The target was [ribosomal protein bS18]-alanine N-acetyltransferase from Rhodospirillales.

Target sequence: MSDLPEVTFCGIEHVDLLAEMHSRSFAVSAWNAKDFLGLLIQKTNKGFIYCKNGHPVGFIIWQEVAGEAEILTFCVDPGSRGQGYSKKIISLLFEHLNQASVYKMFLEVSEDNMIALSLYRTMGFEEVARRSKYYHRPDGLSVDAVIMSVDI

Starting minibinder: MGREIRKILYKIRLKYIMSQNLSEEEKYILFKLVRFLYPDEDVEIAISEESAEEYKKLLERVKKNPKLKEIFEKIKKEFREEYKKRR

A model of the two together, with the target as the first chain:
């Protein structure tokens, strides 16, 4: 197995790896390799895999249009959580976007994802919109989608 | 569930915005409007005062541009149809 660089920018050669990592984080909601291929052939869509000791620990895919960015998907491998990697990945993305003259980034997160909300607020994201009862949970409850943004 | 809806929005952006022969400003208008899109009257979106002012301004520009109006109406229709399939 070849060791991956600490920051490995995504290409179409990574779609199977991305799908495997995504499946470990999202199970039945995970995207497949064909989904990632469709994303990565578009010039506006970019991503990187974050690696430690040559092994992937997480990745992020985002879209850049007209000086703005939007996170499309973001995960840290379950076995690597709780070690600050989410914050590191977002910080690396901020550095990239700043160099690319992107001035604002958006994301969407469910209101019941307290860990993600806390992380994003710590990184400077603020709520700018909310879709009421947007996600329907198996128990019949609905939760809001929170749209957040940050200036770069 | 949320992952599927985001994939729907991404595909809509690709099909109706990124693949069209639109100026960068026209793409910007539609991209911004799709960010706050909601599927029907039973699902409300609450937008910050700052975002609501920008959203309203962009809607007025779309309303006055028949090309953009037609595209945006198709986007709304397809989003509603795809959203209902996942409910």
């Amino acid at each position: 197995m070849s060791d991956l660089p600490e920051v490995t920018f995504c290409g179409i050669e990574h779609v199977d790896l991305l799908a495997e990592m995504h499946s470990r984080s999202f199970a039945v909601s995970a995207w497949n390799a064909k989904d990632f291929l469709g994303l990565l052939i578009q010039k506006t869509n970019k991503g990187f895999i974050y690696c430690k000791n040559g092994h992937p620990v997480g990745f992020i895919i985002w879209q850049e249009v007209a000086g703005e960015a939007e996170i499309l998907t973001f995960c840290v491998d379950p076995g690597s959580r709780g070690q600050g990697y989410s914050k590191k990945i977002i910080s690396l993305l901020f550095e990239h976007l700043n160099q690319a003259s992107v001035y604002k980034m958006f994301l969407e997160v469910s209101e019941d994802n307290m860990i993600a909300l806390s992380l994003y607020r710590t990184m400077g994201f603020e709520e700018v919109a909310r879709r009421s009862k947007y996600y329907h949970r198996p128990d019949g409850l609905s939760v809001d989608a929170v749209i957040m943004s940050v200036d770069i | 569930m949320g992952r599927e809806i985001r994939k729907i929005l991404y595909k809509i952006r690709l099909k109706y915005i990124m693949s069209q022969n639109l100026s960068e400003e026209e793409k910007y208008i539609l991209f911004k409007l799709v960010r706050f899109l909601y599927p029907d009257e039973d699902v409300e979106i609450a937008i910050s005062e700052e975002s609501a002012e920008e959203y309203k301004k962009l809607l007025e520009r779309v309303k006055k541009n028949p090309k953009l109006k037609e595209i945006f109406e198709k986007i709304k229709k397809e989003f509603r149809e795809e959203y209902k399939k996942r409910r």

All structures and mutational effects described here were computed, and none was measured in an experiment.

## Design 1: position 36

Mutation of phenylalanine 36 to isoleucine was computed to be unfavorable, so the starting binder remained the parent, the best design so far. Phe36, in the second helix, had packed against the target's Ala129 and Ile147. The variant could not be placed reliably, but a shorter, branched side chain may cover this nonpolar patch less well.

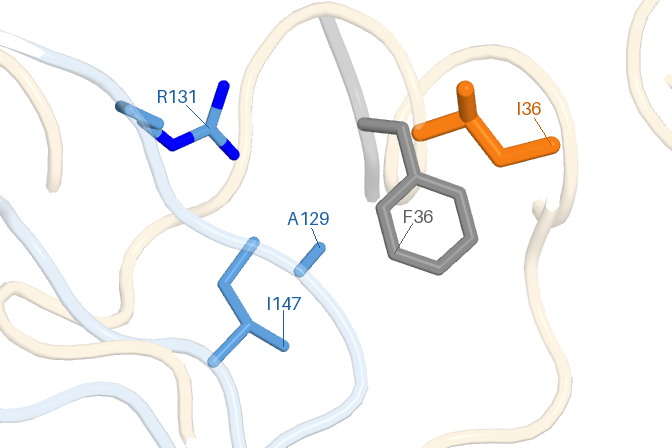
Phenylalanine 36 to isoleucine, overlaid on the parent's pose near target Ala129, Arg131 and Ile147, with the old side chain gray, the new one orange and target residues blue. Only one of the repeated predictions is pictured each time, with dashes for its possible hydrogen bonds; the text follows the consensus of the predictions, so the two can differ.

## Design 2: position 45

Changing isoleucine 45 to glutamate was predicted to be harmful, and the parent was kept. From the binder's strand, Ile45 had rested against target Ala129 and Arg131. No dependable pose emerged for glutamate, whose charge may be costly to bury even near an arginine.

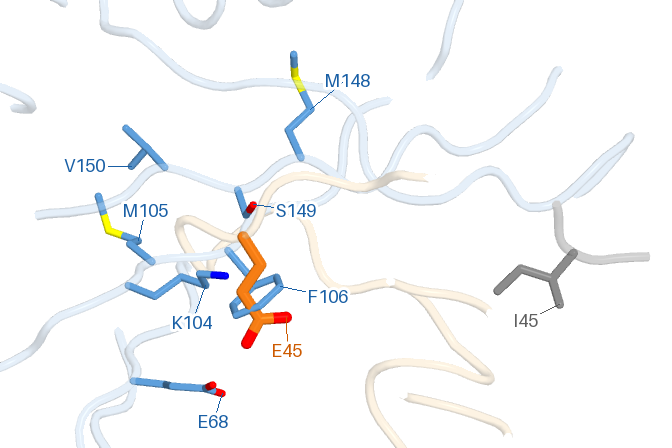
Isoleucine 45 to glutamate, overlaid on the parent's pose, with target Glu68, Lys104 and Phe106.

## Design 3: positions 3 and 36

Arginine 3 to leucine, combined with phenylalanine 36 to aspartate, came out behind in the prediction and was dropped. Arg3, in the N-terminal loop, had touched target Phe26. A carboxylate seems ill suited to the nonpolar site of binder Phe36, but the variant's placement was uncertain and neither mutation was tested alone.

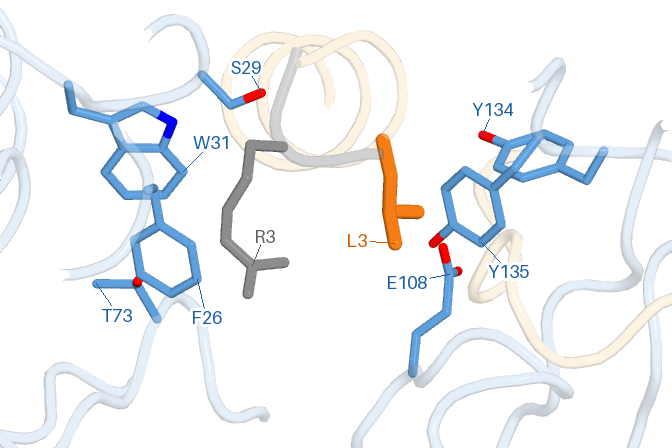
Arginine 3 to leucine, overlaid on the parent's pose, with target Phe26, Ser29 and Trp31.

## Design 4: position 48

With serine 48 to methionine, the modelled interface deteriorated, and serine stayed. Just beyond the strand, Ser48 had hydrogen-bonded to the backbone of target Val128 through both its own backbone and its hydroxyl. Methionine is larger and lacks that hydroxyl, a plausible cause, although there was no trustworthy pose to confirm it.

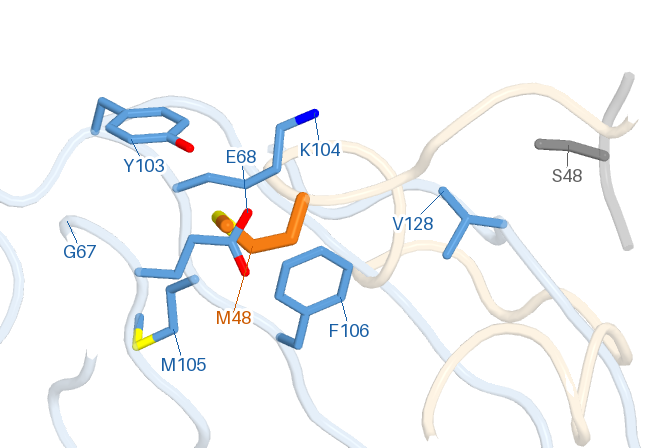
Serine 48 to methionine, overlaid on the parent's pose, with target Lys104, Phe106 and Val128.

## Design 5: position 51

Mutation of serine 51 to tyrosine was computed to be strongly favorable, and this design became the parent. Ser51, in the third helix, had only grazed target Val128. Tyrosine packed against the target's Lys104, Phe106 and Val128 and hydrogen-bonded to Lys104 and Ser149. Its ring apparently spanned a gap that serine could not, delivering a hydroxyl to polar partners. Elsewhere, binder Tyr38 gained contacts with target Arg131 and Ser132, while binder Arg3 left target Phe26.

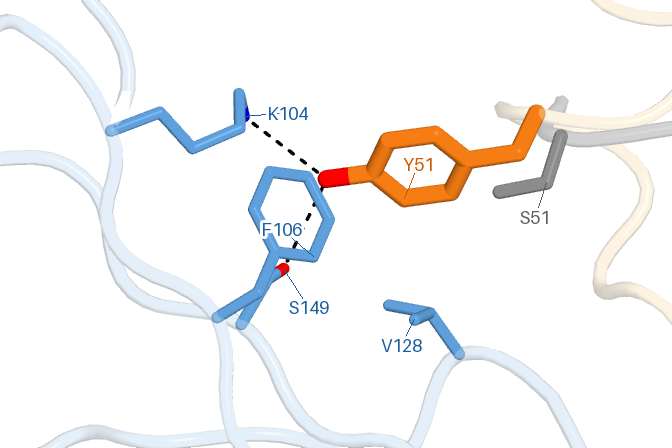
Serine 51 to tyrosine, with target Lys104, Phe106, Val128 and Ser149.

## Design 6: positions 6 and 32

The pairing of arginine 6 to aspartate with lysine 32 to asparagine came out far ahead in the prediction, and both were carried forward. In the N-terminal loop, Arg6 had lain against target Tyr135; Asp6 kept that contact and added packing and a hydrogen bond to Tyr134. In the second helix, Asn32 replaced a salt bridge to target Glu68 with a hydrogen bond.

Nearby contacts also changed. Binder Arg3 gained backbone hydrogen bonds to target Thr73 and Phe74 and packing against Val109, while binder Ile5 left the target tyrosines and binder Lys7 lost its salt bridge to target Asp35. A better-seated loop may explain the gain, but neither mutation could be credited separately.

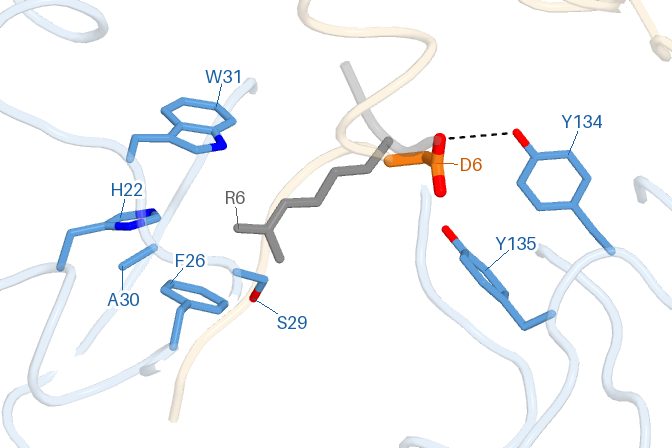
Arginine 6 to aspartate, with target Trp31, Tyr134 and Tyr135.

## Design 7: positions 4 and 36

Glutamate 4 to arginine, together with phenylalanine 36 to histidine, was predicted to be very harmful, and neither was retained. In the N-terminal loop, Glu4 had hydrogen-bonded to target Ser29 and Trp31. Arginine still packed there but lost the bond to Trp31, whose indole needs an acceptor. The more polar His36 scarcely reached target Ala129 and Ile147. Either loss could have mattered.

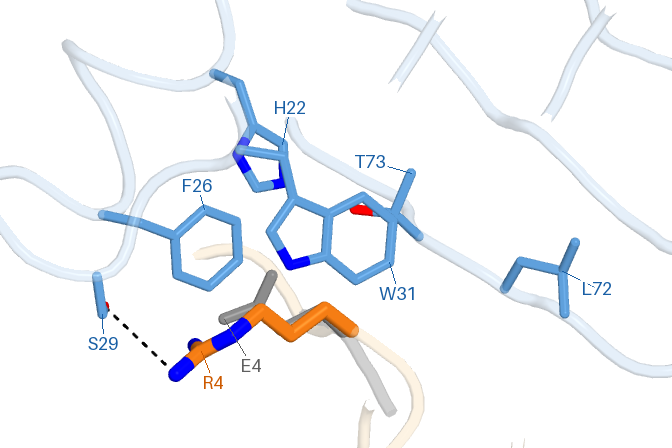
Glutamate 4 to arginine, with target Phe26, Ser29, Trp31 and Thr73.

## Design 8: positions 3 and 6

A design carrying arginine 3 to methionine and aspartate 6 to asparagine came out behind the parent in the prediction and was set aside. Met3 kept the backbone bond to target Phe74 and found nonpolar neighbors, but lost arginine's hydrogen bonds to Thr73 and Glu108. Asn6 bonded to target Glu108 as well as Tyr134. These new contacts seemingly did not repay the losses, which included binder Tyr38's hold on target Arg131 and Ser132.

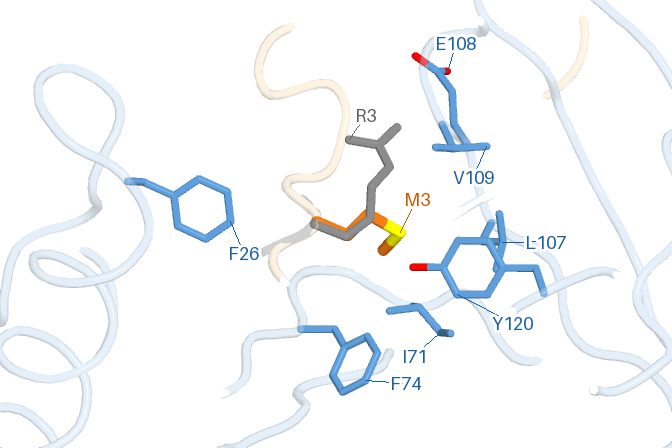
Arginine 3 to methionine, with target Ile71, Phe74, Leu107 and Tyr120.

## Design 9: position 38

Changing tyrosine 38 to proline was predicted to be harmless but no help, so the parent stood. The loop tyrosine had packed against target Arg131 and Tyr134 and bonded to the Ser132 backbone, whereas proline only brushed Arg131. The binder shifted, loosening its Arg3 but gaining contacts that perhaps compensated, including the salt bridge from its Lys7 to target Asp35.

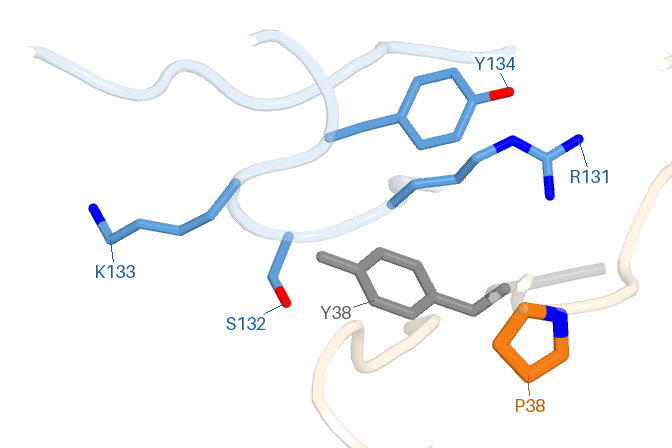
Tyrosine 38 to proline, with target Arg131, Ser132 and Tyr134.

## Design 10: position 18

Mutation of methionine 18 to phenylalanine was computed to be unfavorable and was not kept. Met18, in the first helix, had contacted target Leu39, Gln42 and Leu72; the ring lay instead against Thr44, Gln63 and Val65. Binder Arg3 also lost its bonds to target Thr73 and Phe74. A flexible side chain may fit the original site better than a rigid ring.

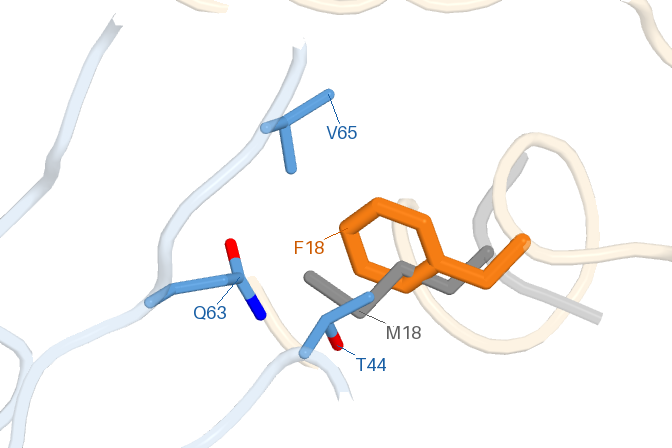
Methionine 18 to phenylalanine, with the parent overlaid on the new pose beside target Thr44, Gln63 and Val65.

## Design 11: positions 10, 17 and 51

When tyrosine 10 to glutamine, isoleucine 17 to valine and tyrosine 51 to phenylalanine were combined, the modelled interface deteriorated sharply, and the parent was retained. In the first helix, Gln10 still touched target Leu39 but lost tyrosine's packing against Trp31 and its bond to the Asp35 backbone. Binder position 17 made no lasting contact in either form. Phe51 preserved the ring packing but could not bond to target Lys104 or Ser149. The pose shifted, and the missing hydroxyls may have contributed, in unknown shares.

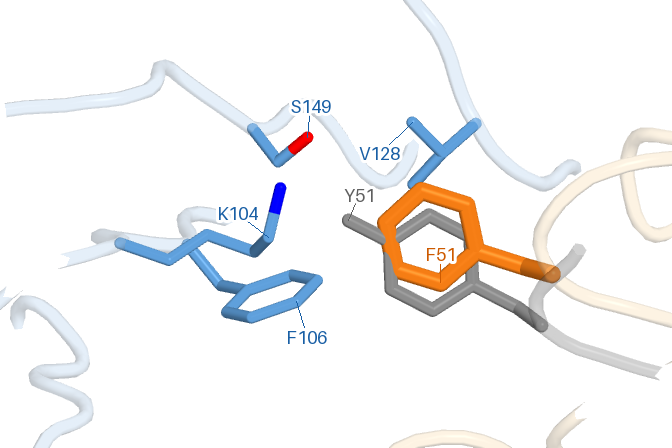
Tyrosine 51 to phenylalanine, with target Lys104, Phe106, Val128 and Ser149.

## Design 12: positions 4, 10 and 29

Glutamate 4 to phenylalanine, tyrosine 10 to leucine and isoleucine 29 to valine were together computed to be highly unfavorable and were discarded. The variant had no reliable pose. Nonpolar replacements could not reproduce the side-chain bonds from Glu4 to target Ser29 and Trp31, or from Tyr10 to target Asp35, which suggests a cause. Ile29, in the second helix, had made no persistent target contact.

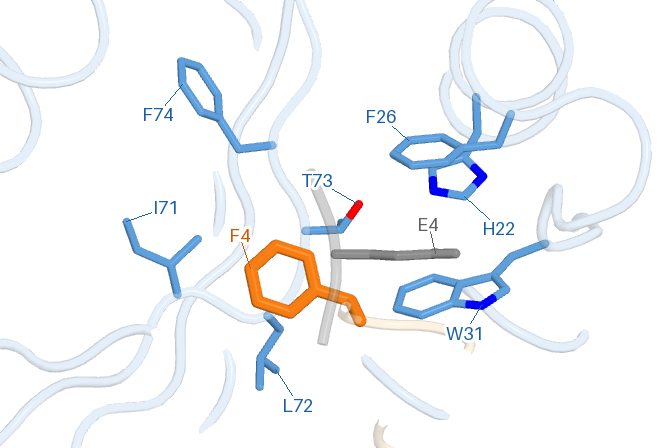
Glutamate 4 to phenylalanine, with target His22, Phe26 and Trp31.

## Design 13: positions 1 and 36

Methionine 1 to histidine, paired with phenylalanine 36 to tryptophan, was predicted to be harmful, leaving the parent in place. At the N-terminus, His1 kept contact with target Ile115 and bonded to Arg81, but gave up Ala116 and Leu119. Trp36 covered target Ala129 and Ile147 and also reached Phe106 and Val128. Broader contact thus brought no net benefit, though either mutation might have been responsible.

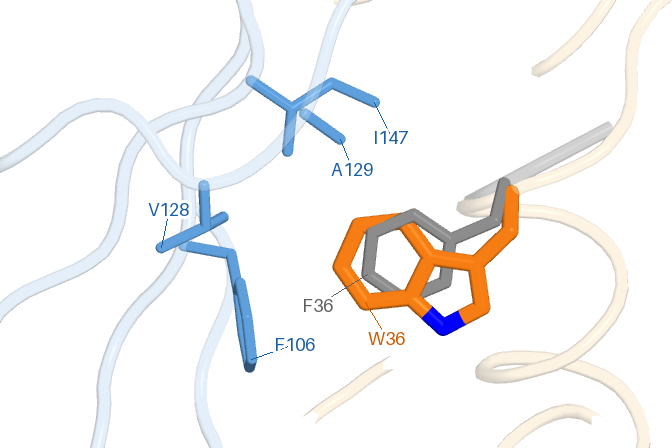
Phenylalanine 36 to tryptophan, with target Phe106, Val128, Ala129 and Ile147.

## Design 14: positions 36, 37 and 86

The combination of phenylalanine 36 to tyrosine, leucine 37 to aspartate and arginine 86 to lysine came out behind in the prediction and was not adopted. Local contacts explained little. Tyr36 packed as phenylalanine had, Asp37 kept the loop's backbone bond to target Arg131, and Lys86, in the fourth helix, lost only glancing contacts. The binder did shift, however, drawing its Arg3 away from target Thr73, Phe74 and Val109.

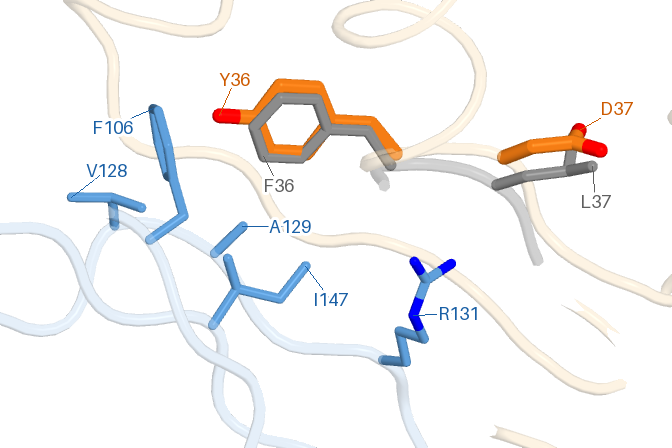
Phenylalanine 36 to tyrosine and leucine 37 to aspartate, with target Ala129, Arg131 and Ile147.

## Design 15: positions 4 and 13

With glutamate 4 to phenylalanine and arginine 13 to lysine, the modelled interface deteriorated greatly, and both were rejected. Arg13, in the first helix, had formed salt bridges with target Glu70 and Glu108. Lysine keeps the charge but may span these carboxylates less readily, and Phe4 lacks glutamate's hydrogen-bond acceptors. Without a credible pose, both explanations remained tentative.

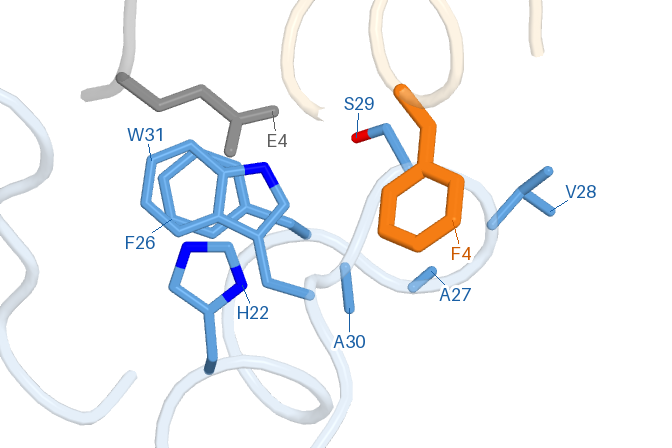
Glutamate 4 to phenylalanine, overlaid on the parent's pose, with target Phe26, Ser29 and Trp31.

## Design 16: positions 3, 38 and 83

Arginine 3 to glycine, tyrosine 38 to proline and tyrosine 83 to phenylalanine were jointly predicted to be helpful, giving a new parent. Each position nevertheless shed contacts. Gly3 made only a backbone bond to target Tyr120, and Pro38 hardly met target Arg131. Phe83, in the fourth helix, still packed against target Tyr134 but lost the hydrogen bonds to its backbone and to His136.

The gains lay elsewhere: binder Met1 bonded to target Asn113, and binder Glu4 to target Thr73 and the Glu108 backbone. Glycine's flexibility may have let the loop settle differently, but only Pro38 had been tested alone, with a neutral result.

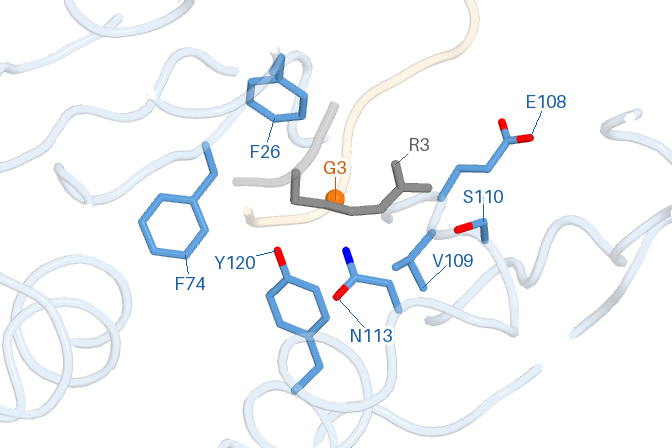
Arginine 3 to glycine, with target Phe74, Glu108, Asn113 and Tyr120.

## Design 17: position 31

Mutation of phenylalanine 31 to asparagine came out about level in the prediction, and the parent was kept. Phe31, in the second helix, had leaned on target Gln63 and Val65, whereas asparagine hydrogen-bonded to Gln63. Binder Tyr10 also exchanged some partners. This partly polar site appeared to accept either packing or a hydrogen bond.

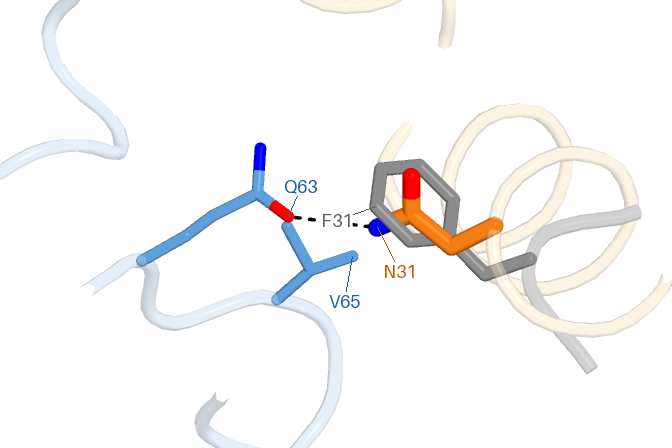
Phenylalanine 31 to asparagine, with target Gln63 and Val65.

## What the predictions favored

Design 16 was the best overall and came out far ahead of the start, with a confidently predicted interface. It carried the new residues Gly3, Asp6, Asn32, Pro38, Tyr51 and Phe83.

Its sequence: MGGEIDKILYKIRLKYIMSQNLSEEEKYILFNLVRFLPPDEDVEIAISEEYAEEYKKLLERVKKNPKLKEIFEKIKKEFREEFKKRR

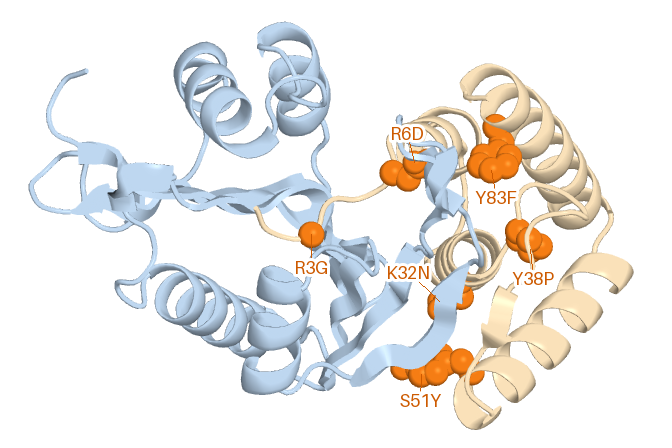
The whole final complex, with the target pale blue, the binder pale orange and side chains that differ from the start as orange spheres.

Single mutations gave the clearest guidance. The predictions favored tyrosine at binder position 51, with its ring against target Phe106 and Val128 and hydrogen bonds to Lys104 and Ser149. They also preferred Phe36 over isoleucine on target Ala129 and Ile147, a nonpolar Ile45 and a small Ser48 where the binder's backbone paired with target residues 128 to 132, and a flexible Met18.

Combined mutations gave less certain support to acidic side chains at binder positions 4 and 6, facing target Trp31 and Tyr134 respectively, to Tyr10 and Arg13 in the first helix, and to Gly3 and Asn32. Binder Arg35, never varied, formed salt bridges with target Glu68 and Glu70. Binder positions 31 and 38 tolerated the substitutions tried.

The predictions argued against glutamate at binder position 45, methionine at 48 and phenylalanine at 18, and every design that replaced Glu4, Tyr10 or Phe36 fell behind. Overall, they favored closely fitting nonpolar side chains bordered by well-placed hydrogen bonds, while extra contact alone did not ensure a better design.